The site on this DUF3297 domain-containing protein from Malikia posed a problem of mixed chemistry. A nanobody had to cover a hydrophobic patch while also satisfying the exposed backbone and the acidic and basic side chains around it. The structures and outcomes here are all model predictions, and experiments might show different binding effects.

Target sequence: MSDNRPALPDHLSIDPRSPHHVAAVFEHDIGILFNGKDRSDVCEYCISEGWVKVPAGKTVDRKGFPLLIKLKGQVEVFYR

Starting nanobody: QVQLVESGGGLVQTGDSLRLSCAASGRTSYIPNMGWFRQAPGKERELVAAIKVPSGKPYYADFAKGRFTISRDNAKNMLYLRMSSLKPEDTAVYYCAASFTLSASLIEESIKYWGQGTQVTVSS

Backbone model:
Amino acid sequence: MSDNRPALPDHLSIDPRSPHHVAAVFEHDIGILFNGKDRSDVCEYCISEGWVKVPAGKTVDRKGFPLLIKLKGQVEVFYR
Amino acid sequence: QVQLVESGGGLVQTGDSLRLSCAASGRTSYIPNMGWFRQAPGKERELVAAIKVPSGKPYYADFAKGRFTISRDNAKNMLYLRMSSLKPEDTAVYYCAASFTLSASLIEESIKYWGQGTQVTVSS
């Protein structure tokens, strides 16, 4: 029984300060399809609202977290 | 800004073990995805191993499986790579790298922070 992984949430953020951070899912490798294409640069997603957030270049904020830009589109998530 | 500083490289013999360390310093309230890349002379830089959280399942490139172990100590902001059964083909500059992505594996294009590298040379 190797498939006891927690369900991937509708909204997930890499930022541990976010209310959408769910630490248990990060024990596994997460795949994200955006408009049907696998993207490995996603920092936050929301399936129901249909968006991902990705780095807006190389710039980071004062806390060292990358500045993000939202891209609207179809989001699918899975465990690899 | 986060700085990554690698250490532990050196000249070793075929079959030896070596542990690389990467110290993360600077202003961060969050521990990013971390991993090791390597670049041999005349070759493109390639992913060796990556780990998102200390208890998480690490990713290993095929050549590293069974020989290399990645781990991290979040309290000390350290990333480690224990390399065993080293071969001359493992000769390369090894780089610590960090990203802020949901996926555990790392791609070079998404890396936000690179170390300056540590040389590993494996003689026969």

Numbering is sequential along each chain, with no antibody scheme applied. At the start, the binder's CDR3 placed Leu102 in a pocket lined by target residues including Leu12, Phe26, Ile32, Val42 and Tyr45. CDR2 lay by the target's Phe26 and Glu27, and CDR1 by its Pro16, Arg62 and Phe65. Each round edited the best design so far, called the template.

Round 1 put serine in place of Lys57 in CDR2 and arginine in place of Ser105 in CDR3. The pair was predicted to be tolerated, with no clear gain, so the template stayed. Both original residues had only grazed the target. Ser57 made a backbone hydrogen bond with the target's Glu27, but the binder's Ser55 lost its bond there. Arg105 bonded through its backbone to the target's Ser40 while approaching the like-charged Arg80, so gains and costs may have cancelled.

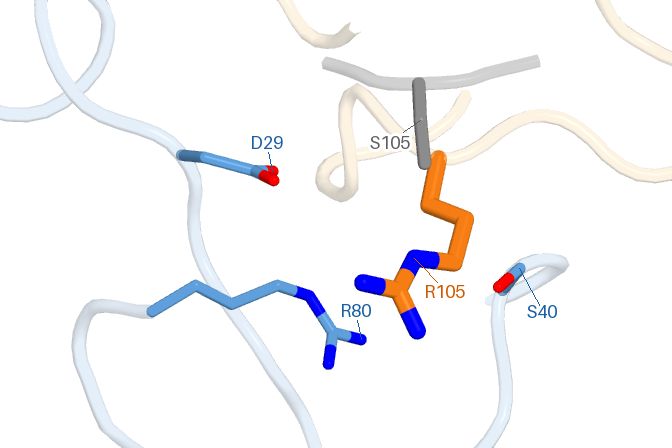
Arginine in place of Ser105 near the target's Asp29, Ser40 and Arg80, with the old side chain gray, the new one orange and target residues blue. Each close-up shows one of several predicted models, with close polar atoms joined by dashes; the text follows the consensus of the predictions, so the two can differ.

Round 2 tried alanine in place of Thr101 and isoleucine in place of Leu102, both in CDR3. Predicted affinity increased, and this became the template. Ala101 kept contact with the target's Asp41 but left Ser40. Ile102 retained leucine's pocket contacts and backbone bond to Val42, and also reached the target's Ile30. The branched side chain may have fitted better, though neither edit was tested alone.

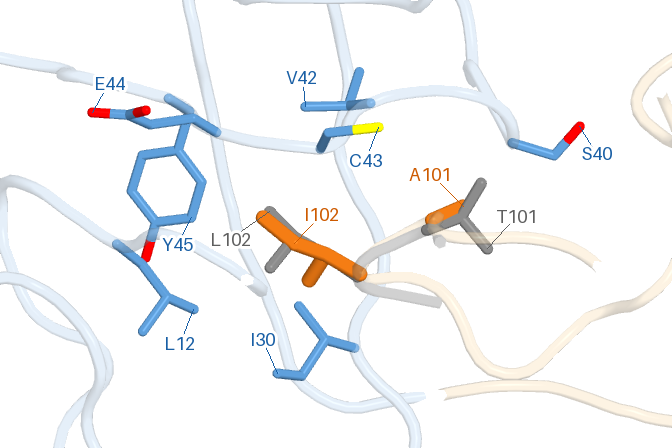
Isoleucine in place of Leu102 and alanine in place of Thr101, with the target's Leu12, Ile30, Ser40 and Val42 to Tyr45.

Round 3 introduced tyrosine in place of Phe100 and asparagine in place of Ser110, both in CDR3. The predicted effect was negative, and both were dropped. Tyrosine lay against the target's Phe65 and Pro66 as phenylalanine had, while Asn110 turned simple contact with Ser40 into hydrogen bonding. Bonds to the target backbone at Ile30, Lys58 and Lys63 disappeared, perhaps outweighing that gain.

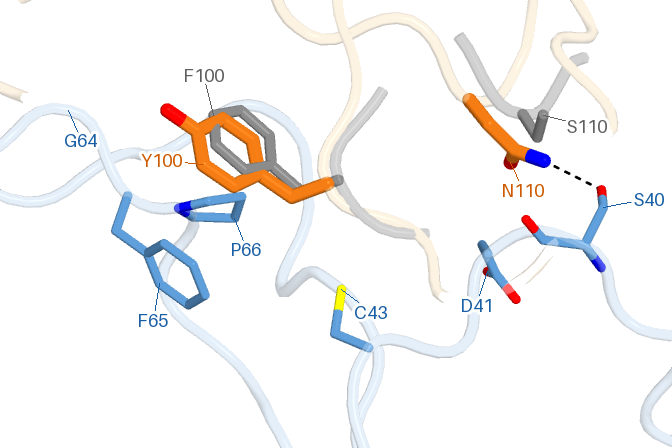
Tyrosine in place of Phe100 and asparagine in place of Ser110, with the target's Ser40, Asp41, Phe65 and Pro66.

In round 4, CDR3 received arginine in place of Ala101 and phenylalanine in place of Tyr113. This was expected to be a much weaker binder and was discarded. No reliable pose emerged. Arginine may have been too large for alanine's spot against the target's Asp41, and phenylalanine lacked the hydroxyl for tyrosine's bond to the Lys58 backbone.

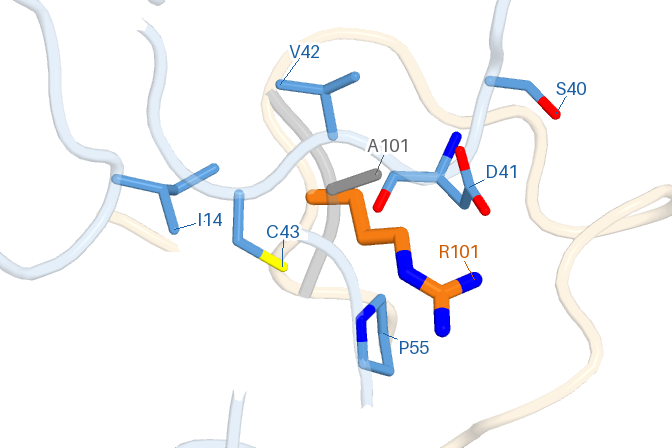
Arginine in place of Ala101, with the target's Ser40, Asp41, Val42 and Cys43.

Round 5 made one CDR3 edit, arginine in place of Ser103. It was predicted to be advantageous and entered the template. Serine's bond to the target's Ile30 backbone gave way to packing against Ser40 and Arg80, and the binder's Ser105 and Glu109 gained backbone bonds to the target's Asp29 and Ser40. A better seated loop apparently compensated for the positive charge near Arg80.

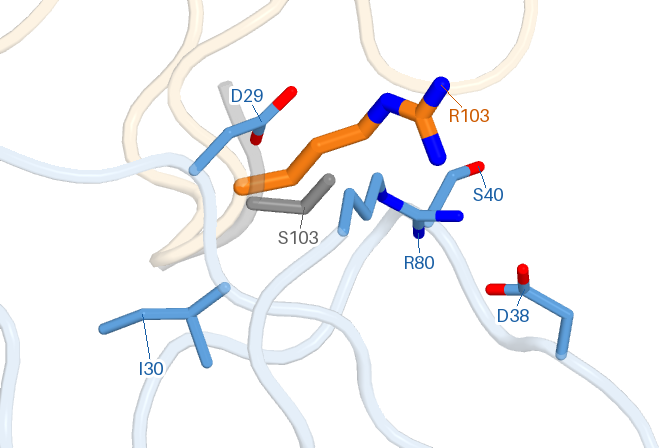
Arginine in place of Ser103, with the target's Asp29, Ile30, Asp38, Ser40 and Arg80.

Round 6 tested isoleucine in place of Pro32 in CDR1. Predicted affinity decreased sharply, so proline stayed. Isoleucine kept proline's contact with the target's Ile14 and added Phe26, but the binder lost contacts with Arg62, Lys63 and Asp29. Proline restricts the backbone, and its value probably lay in shaping the loop.

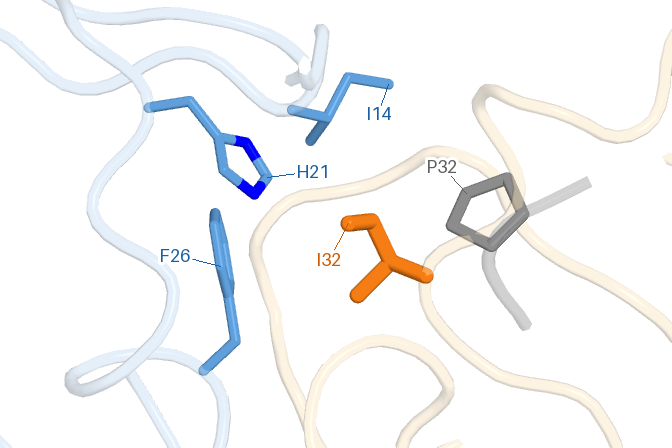
Isoleucine in place of Pro32, with the target's Ile14, His21 and Phe26.

Round 7 combined proline in place of Arg27 in CDR1 with proline in place of Arg103 and lysine in place of Ser110 in CDR3. The predicted effect was strongly negative, leaving the template unchanged. Position 27 moved from the target's Arg62 to Lys63 and Gly64, Pro103 exchanged Arg80 for the target's Ile32, and Lys110 hardly reached Ser40. The binder's Ala104 and Ser105 lost contacts with Asp29, possibly because proline distorted CDR3.

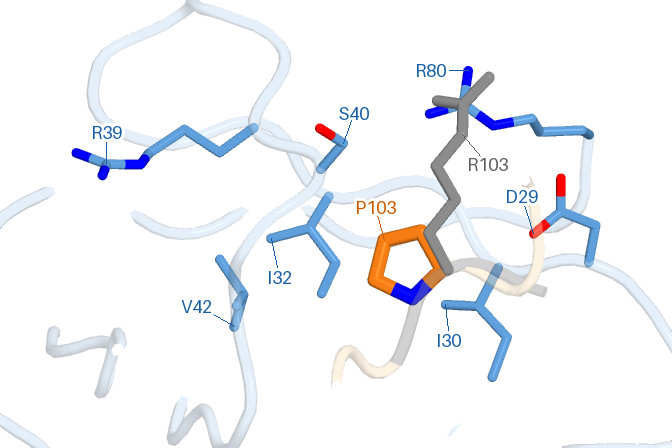
Proline in place of Arg103, with the target's Asp29, Ile32, Ser40 and Arg80.

Round 8 brought asparagine in place of Pro54 in CDR2, with leucine in place of Arg103 and serine in place of Tyr113 in CDR3. The set was predicted to be very damaging and was rejected. Position 54 made no lasting contact in either form, and Ser113 lost tyrosine's hold on the target's Lys58. Leu103 took up the pocket and Val42 bond normally used by Ile102, suggesting that the loop had slipped by one residue. Backbone bonds to the target's Asp29 were also lost.

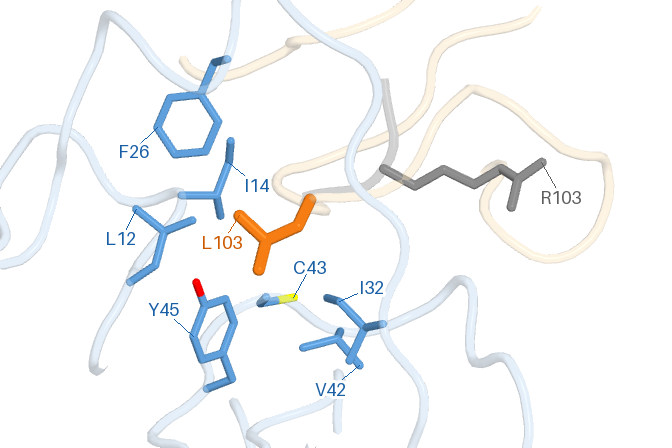
Leucine in place of Arg103, with the target's Leu12, Ile14, Phe26, Ile32, Val42 and Tyr45.

Round 9 used lysine in place of Tyr30 in CDR1, plus leucine in place of Ala101 and aspartate in place of Tyr113 in CDR3. Predicted affinity fell steeply, and none was kept. The pose was too uncertain to read. The edits removed rings that had rested on the target's Pro16 and Lys58, and again added bulk beside Asp41, but their effects could not be separated.

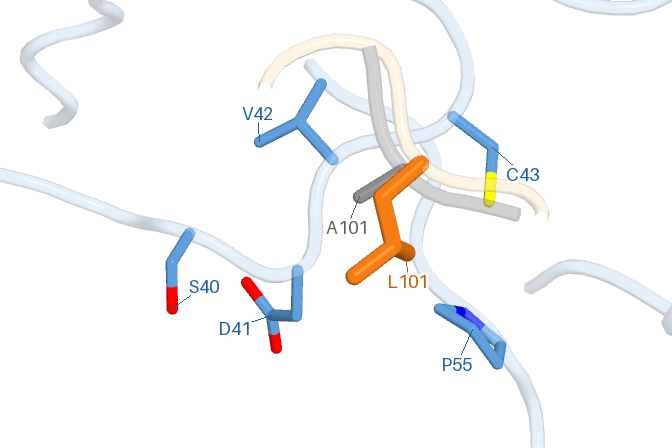
Leucine in place of Ala101, with the target's Ser40, Asp41, Val42 and Cys43.

Round 10 paired aspartate in place of Arg27 in CDR1 with arginine in place of Ser105 in CDR3. A much weaker binder was expected, and the template stood. Asp27 left the target's Arg62 and only brushed Lys63. Arg105 gave up serine's hydrogen bonds to the target's Asp29, although the binder's Arg103 formed a salt bridge there. Unlike in round 1, Ser105 now had bonds to lose, which may explain the different outcome.

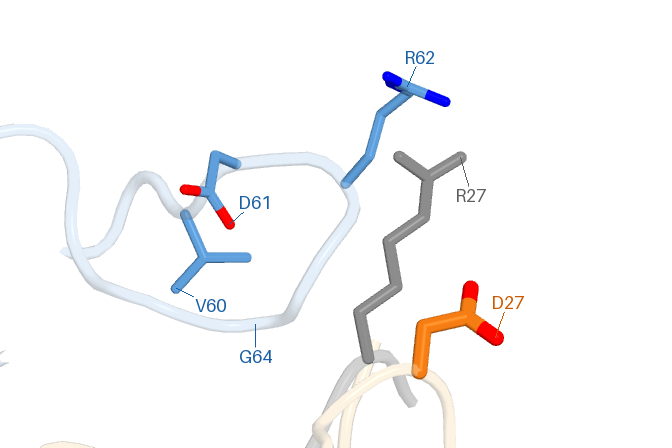
Aspartate in place of Arg27, with the target's Val60, Asp61, Arg62 and Gly64.

Round 11 placed phenylalanine in place of Tyr30 and tyrosine in place of Pro32 in CDR1, and histidine in place of Ile102 in CDR3. The predicted effect was severely negative, and the variant was set aside. It had no dependable pose. A polar ring probably suited the target's hydrophobic pocket poorly, though the CDR1 changes beside its Pro16 and Ile14 could also have been responsible.

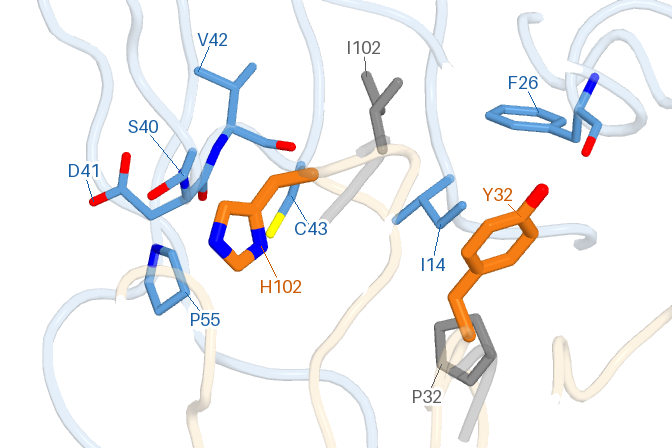
Histidine in place of Ile102 and tyrosine in place of Pro32, laid onto the earlier design's pose near the target's Ile14, Phe26 and Val42.

Round 12 tried serine in place of Arg27 in CDR1, with asparagine in place of Arg103 and methionine in place of Lys112 in CDR3. Predicted affinity decreased, so the template was retained. Ser27 lost the target's Arg62, Asn103 left Arg80 and bonded to the Arg39 backbone, and Met112 traded the target's Gly57 and Lys58 for Asp41. As with the other replacements of Arg103, CDR3 lost backbone bonding to Asp29.

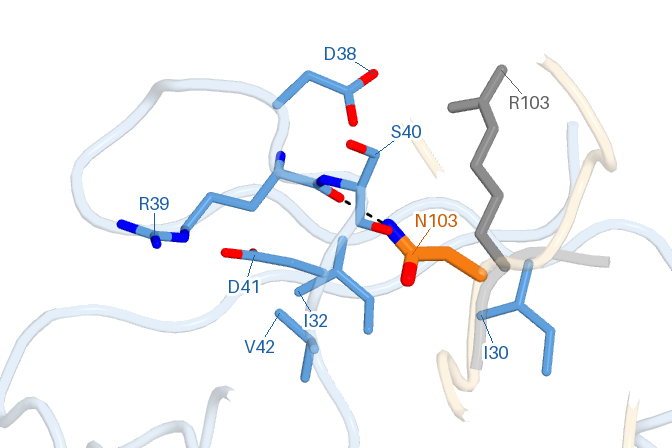
Asparagine in place of Arg103, with the target's Ile32, Asp38, Arg39 and Ser40.

Round 13 combined leucine in place of Lys57 in CDR2 with tyrosine in place of Phe100 and methionine in place of Lys112 in CDR3. The result was expected to be a stronger binder and became the template. Position 57 still had no stable contact, and Tyr100 preserved the packing on the target's Phe65 and Pro66. Met112 kept the target's Pro55 and Lys58 and added Pro66 for Gly57, plausibly suiting that partly nonpolar, basic surface better than lysine. Both CDR3 edits had appeared in losing combinations, so their context mattered.

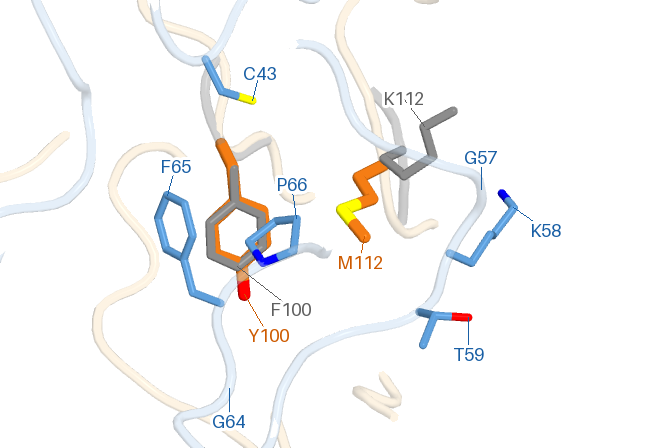
Methionine in place of Lys112 and tyrosine in place of Phe100, with the target's Lys58, Gly64, Phe65 and Pro66.

Round 14 introduced arginine in place of Lys52 in CDR2 and threonine in place of Ile107 in CDR3. The predicted effect was positive, and both were carried forward. Arg52 kept lysine's bond to the target's Phe26 backbone and also packed against that residue. Thr107 preserved isoleucine's contact with the target's Ser40 and added a hydrogen bond. Either gain could have contributed.

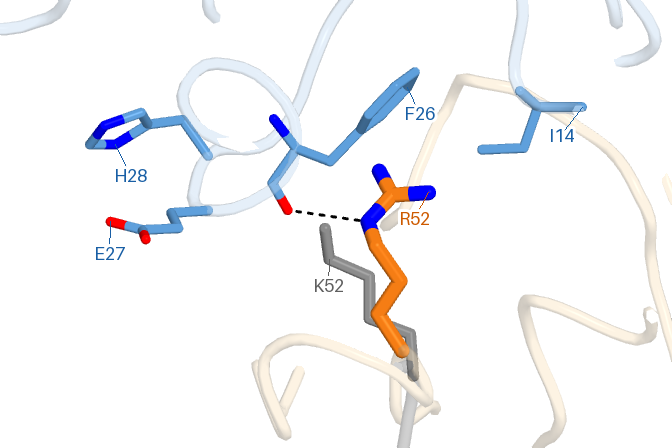
Arginine in place of Lys52, with the target's Ile14, Phe26, Glu27 and His28.

Round 15 tested glutamate in place of Ser110 in CDR3. Predicted affinity was essentially unchanged, and serine stayed. Glutamate added a bond to the target's Ser40 and contact with Asp41, but the binder's Ser105 lost its bond to Arg80 and Thr107 its packing on Ser40. The exchange appeared to be even.

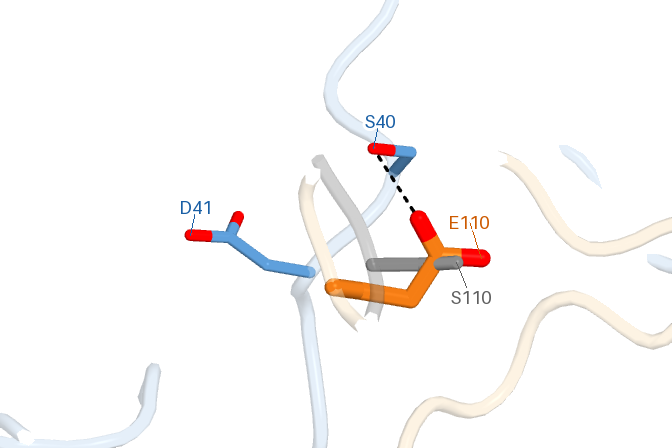
Glutamate in place of Ser110, with the target's Ser40 and Asp41.

Round 16 put histidine in place of Arg103 and tyrosine in place of Ser105, both in CDR3. The pair was predicted to be highly damaging and was not adopted. In this template, Arg103 formed a salt bridge with the target's Asp38, and Ser105 bonded to Asp29 and Arg80. His103 kept only the Ser40 contact and Tyr105 scarcely met Asp29, so the rings seemed to dismantle this polar network.

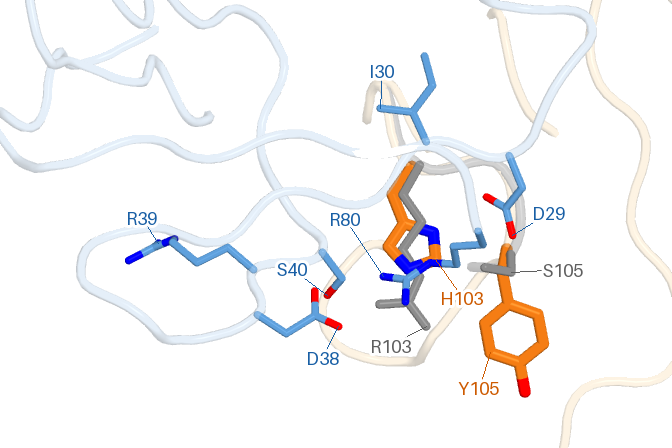
Histidine in place of Arg103 and tyrosine in place of Ser105, with the target's Asp29, Asp38, Ser40 and Arg80.

Round 17 tried lysine in place of Arg27 in CDR1. The predicted effect was neutral, and the template kept arginine. Lysine held the contact with the target's Gly64 but lost the bond to the Asp61 backbone. That bond seemed dispensable when a long, basic side chain remained.

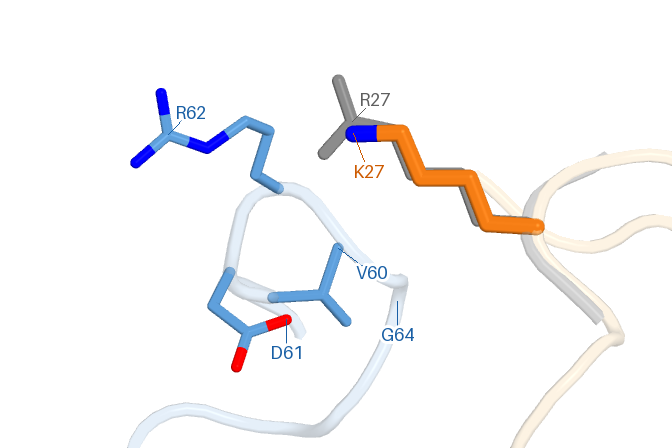
Lysine in place of Arg27, with the target's Val60, Asp61, Arg62 and Gly64.

Round 18 paired phenylalanine in place of Tyr100 with arginine in place of Ser105, both in CDR3. Predicted affinity decreased greatly, and both were declined. Phenylalanine still packed on the target's Phe65 and Pro66 but lacked the bond that tyrosine by now made to the Gly64 backbone. Arg105 forfeited serine's bonds to Asp29 and Arg80. Either loss may have mattered.

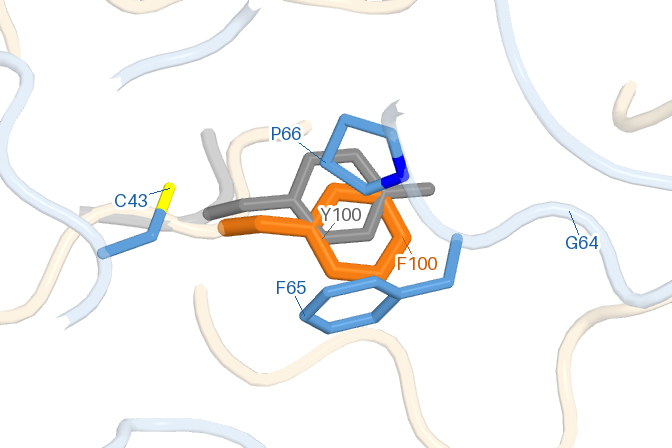
Phenylalanine in place of Tyr100, with the target's Cys43, Gly64, Phe65 and Pro66.

The best design overall came from round 14, with a confidently modelled interface and much stronger predicted binding than the start. Its new residues were Arg52, Leu57, Tyr100, Ala101, Ile102, Arg103, Thr107 and Met112.

Final nanobody: QVQLVESGGGLVQTGDSLRLSCAASGRTSYIPNMGWFRQAPGKERELVAAIRVPSGLPYYADFAKGRFTISRDNAKNMLYLRMSSLKPEDTAVYYCAASYAIRASLTEESIMYWGQGTQVTVSS

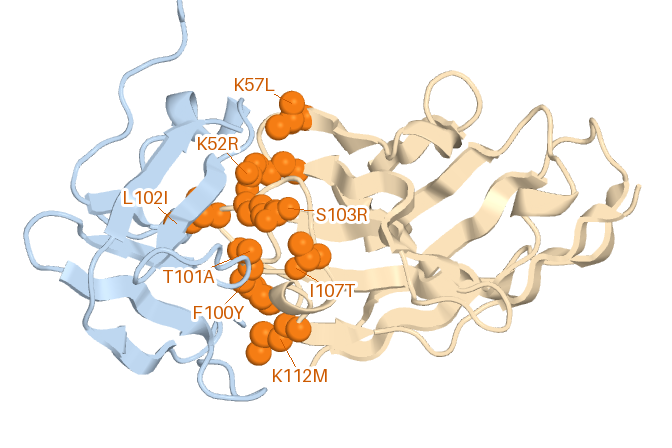
The final complex, with the target pale blue, the binder pale orange and side chains that differ from the start as orange spheres.

For this target, the predictions favored an interface centred on CDR3, with a branched aliphatic residue at binder position 102 filling the pocket and pairing with the target's Val42 backbone. Beside it they favored a small residue at 101, arginine at 103 near the target's Asp38, and serine at 105 bonding to Asp29 and Arg80. Tyrosine at 100 and methionine at 112 suited the target's surface around Pro66, while threonine at 107 suited Ser40 and arginine at 52 suited Phe26, although these were judged only in combinations. In CDR1, the predictions favored proline at 32 and either arginine or lysine at 27.

The changes to avoid, most of them also tested in combinations, were bulk at 101, a polar ring at 102, a large residue at 105 once serine's bonds had formed, and replacement of Pro32, Arg103, Tyr30 or Tyr113. An added contact brought no predicted benefit when it came at the cost of existing hydrogen bonds to the target's Asp29.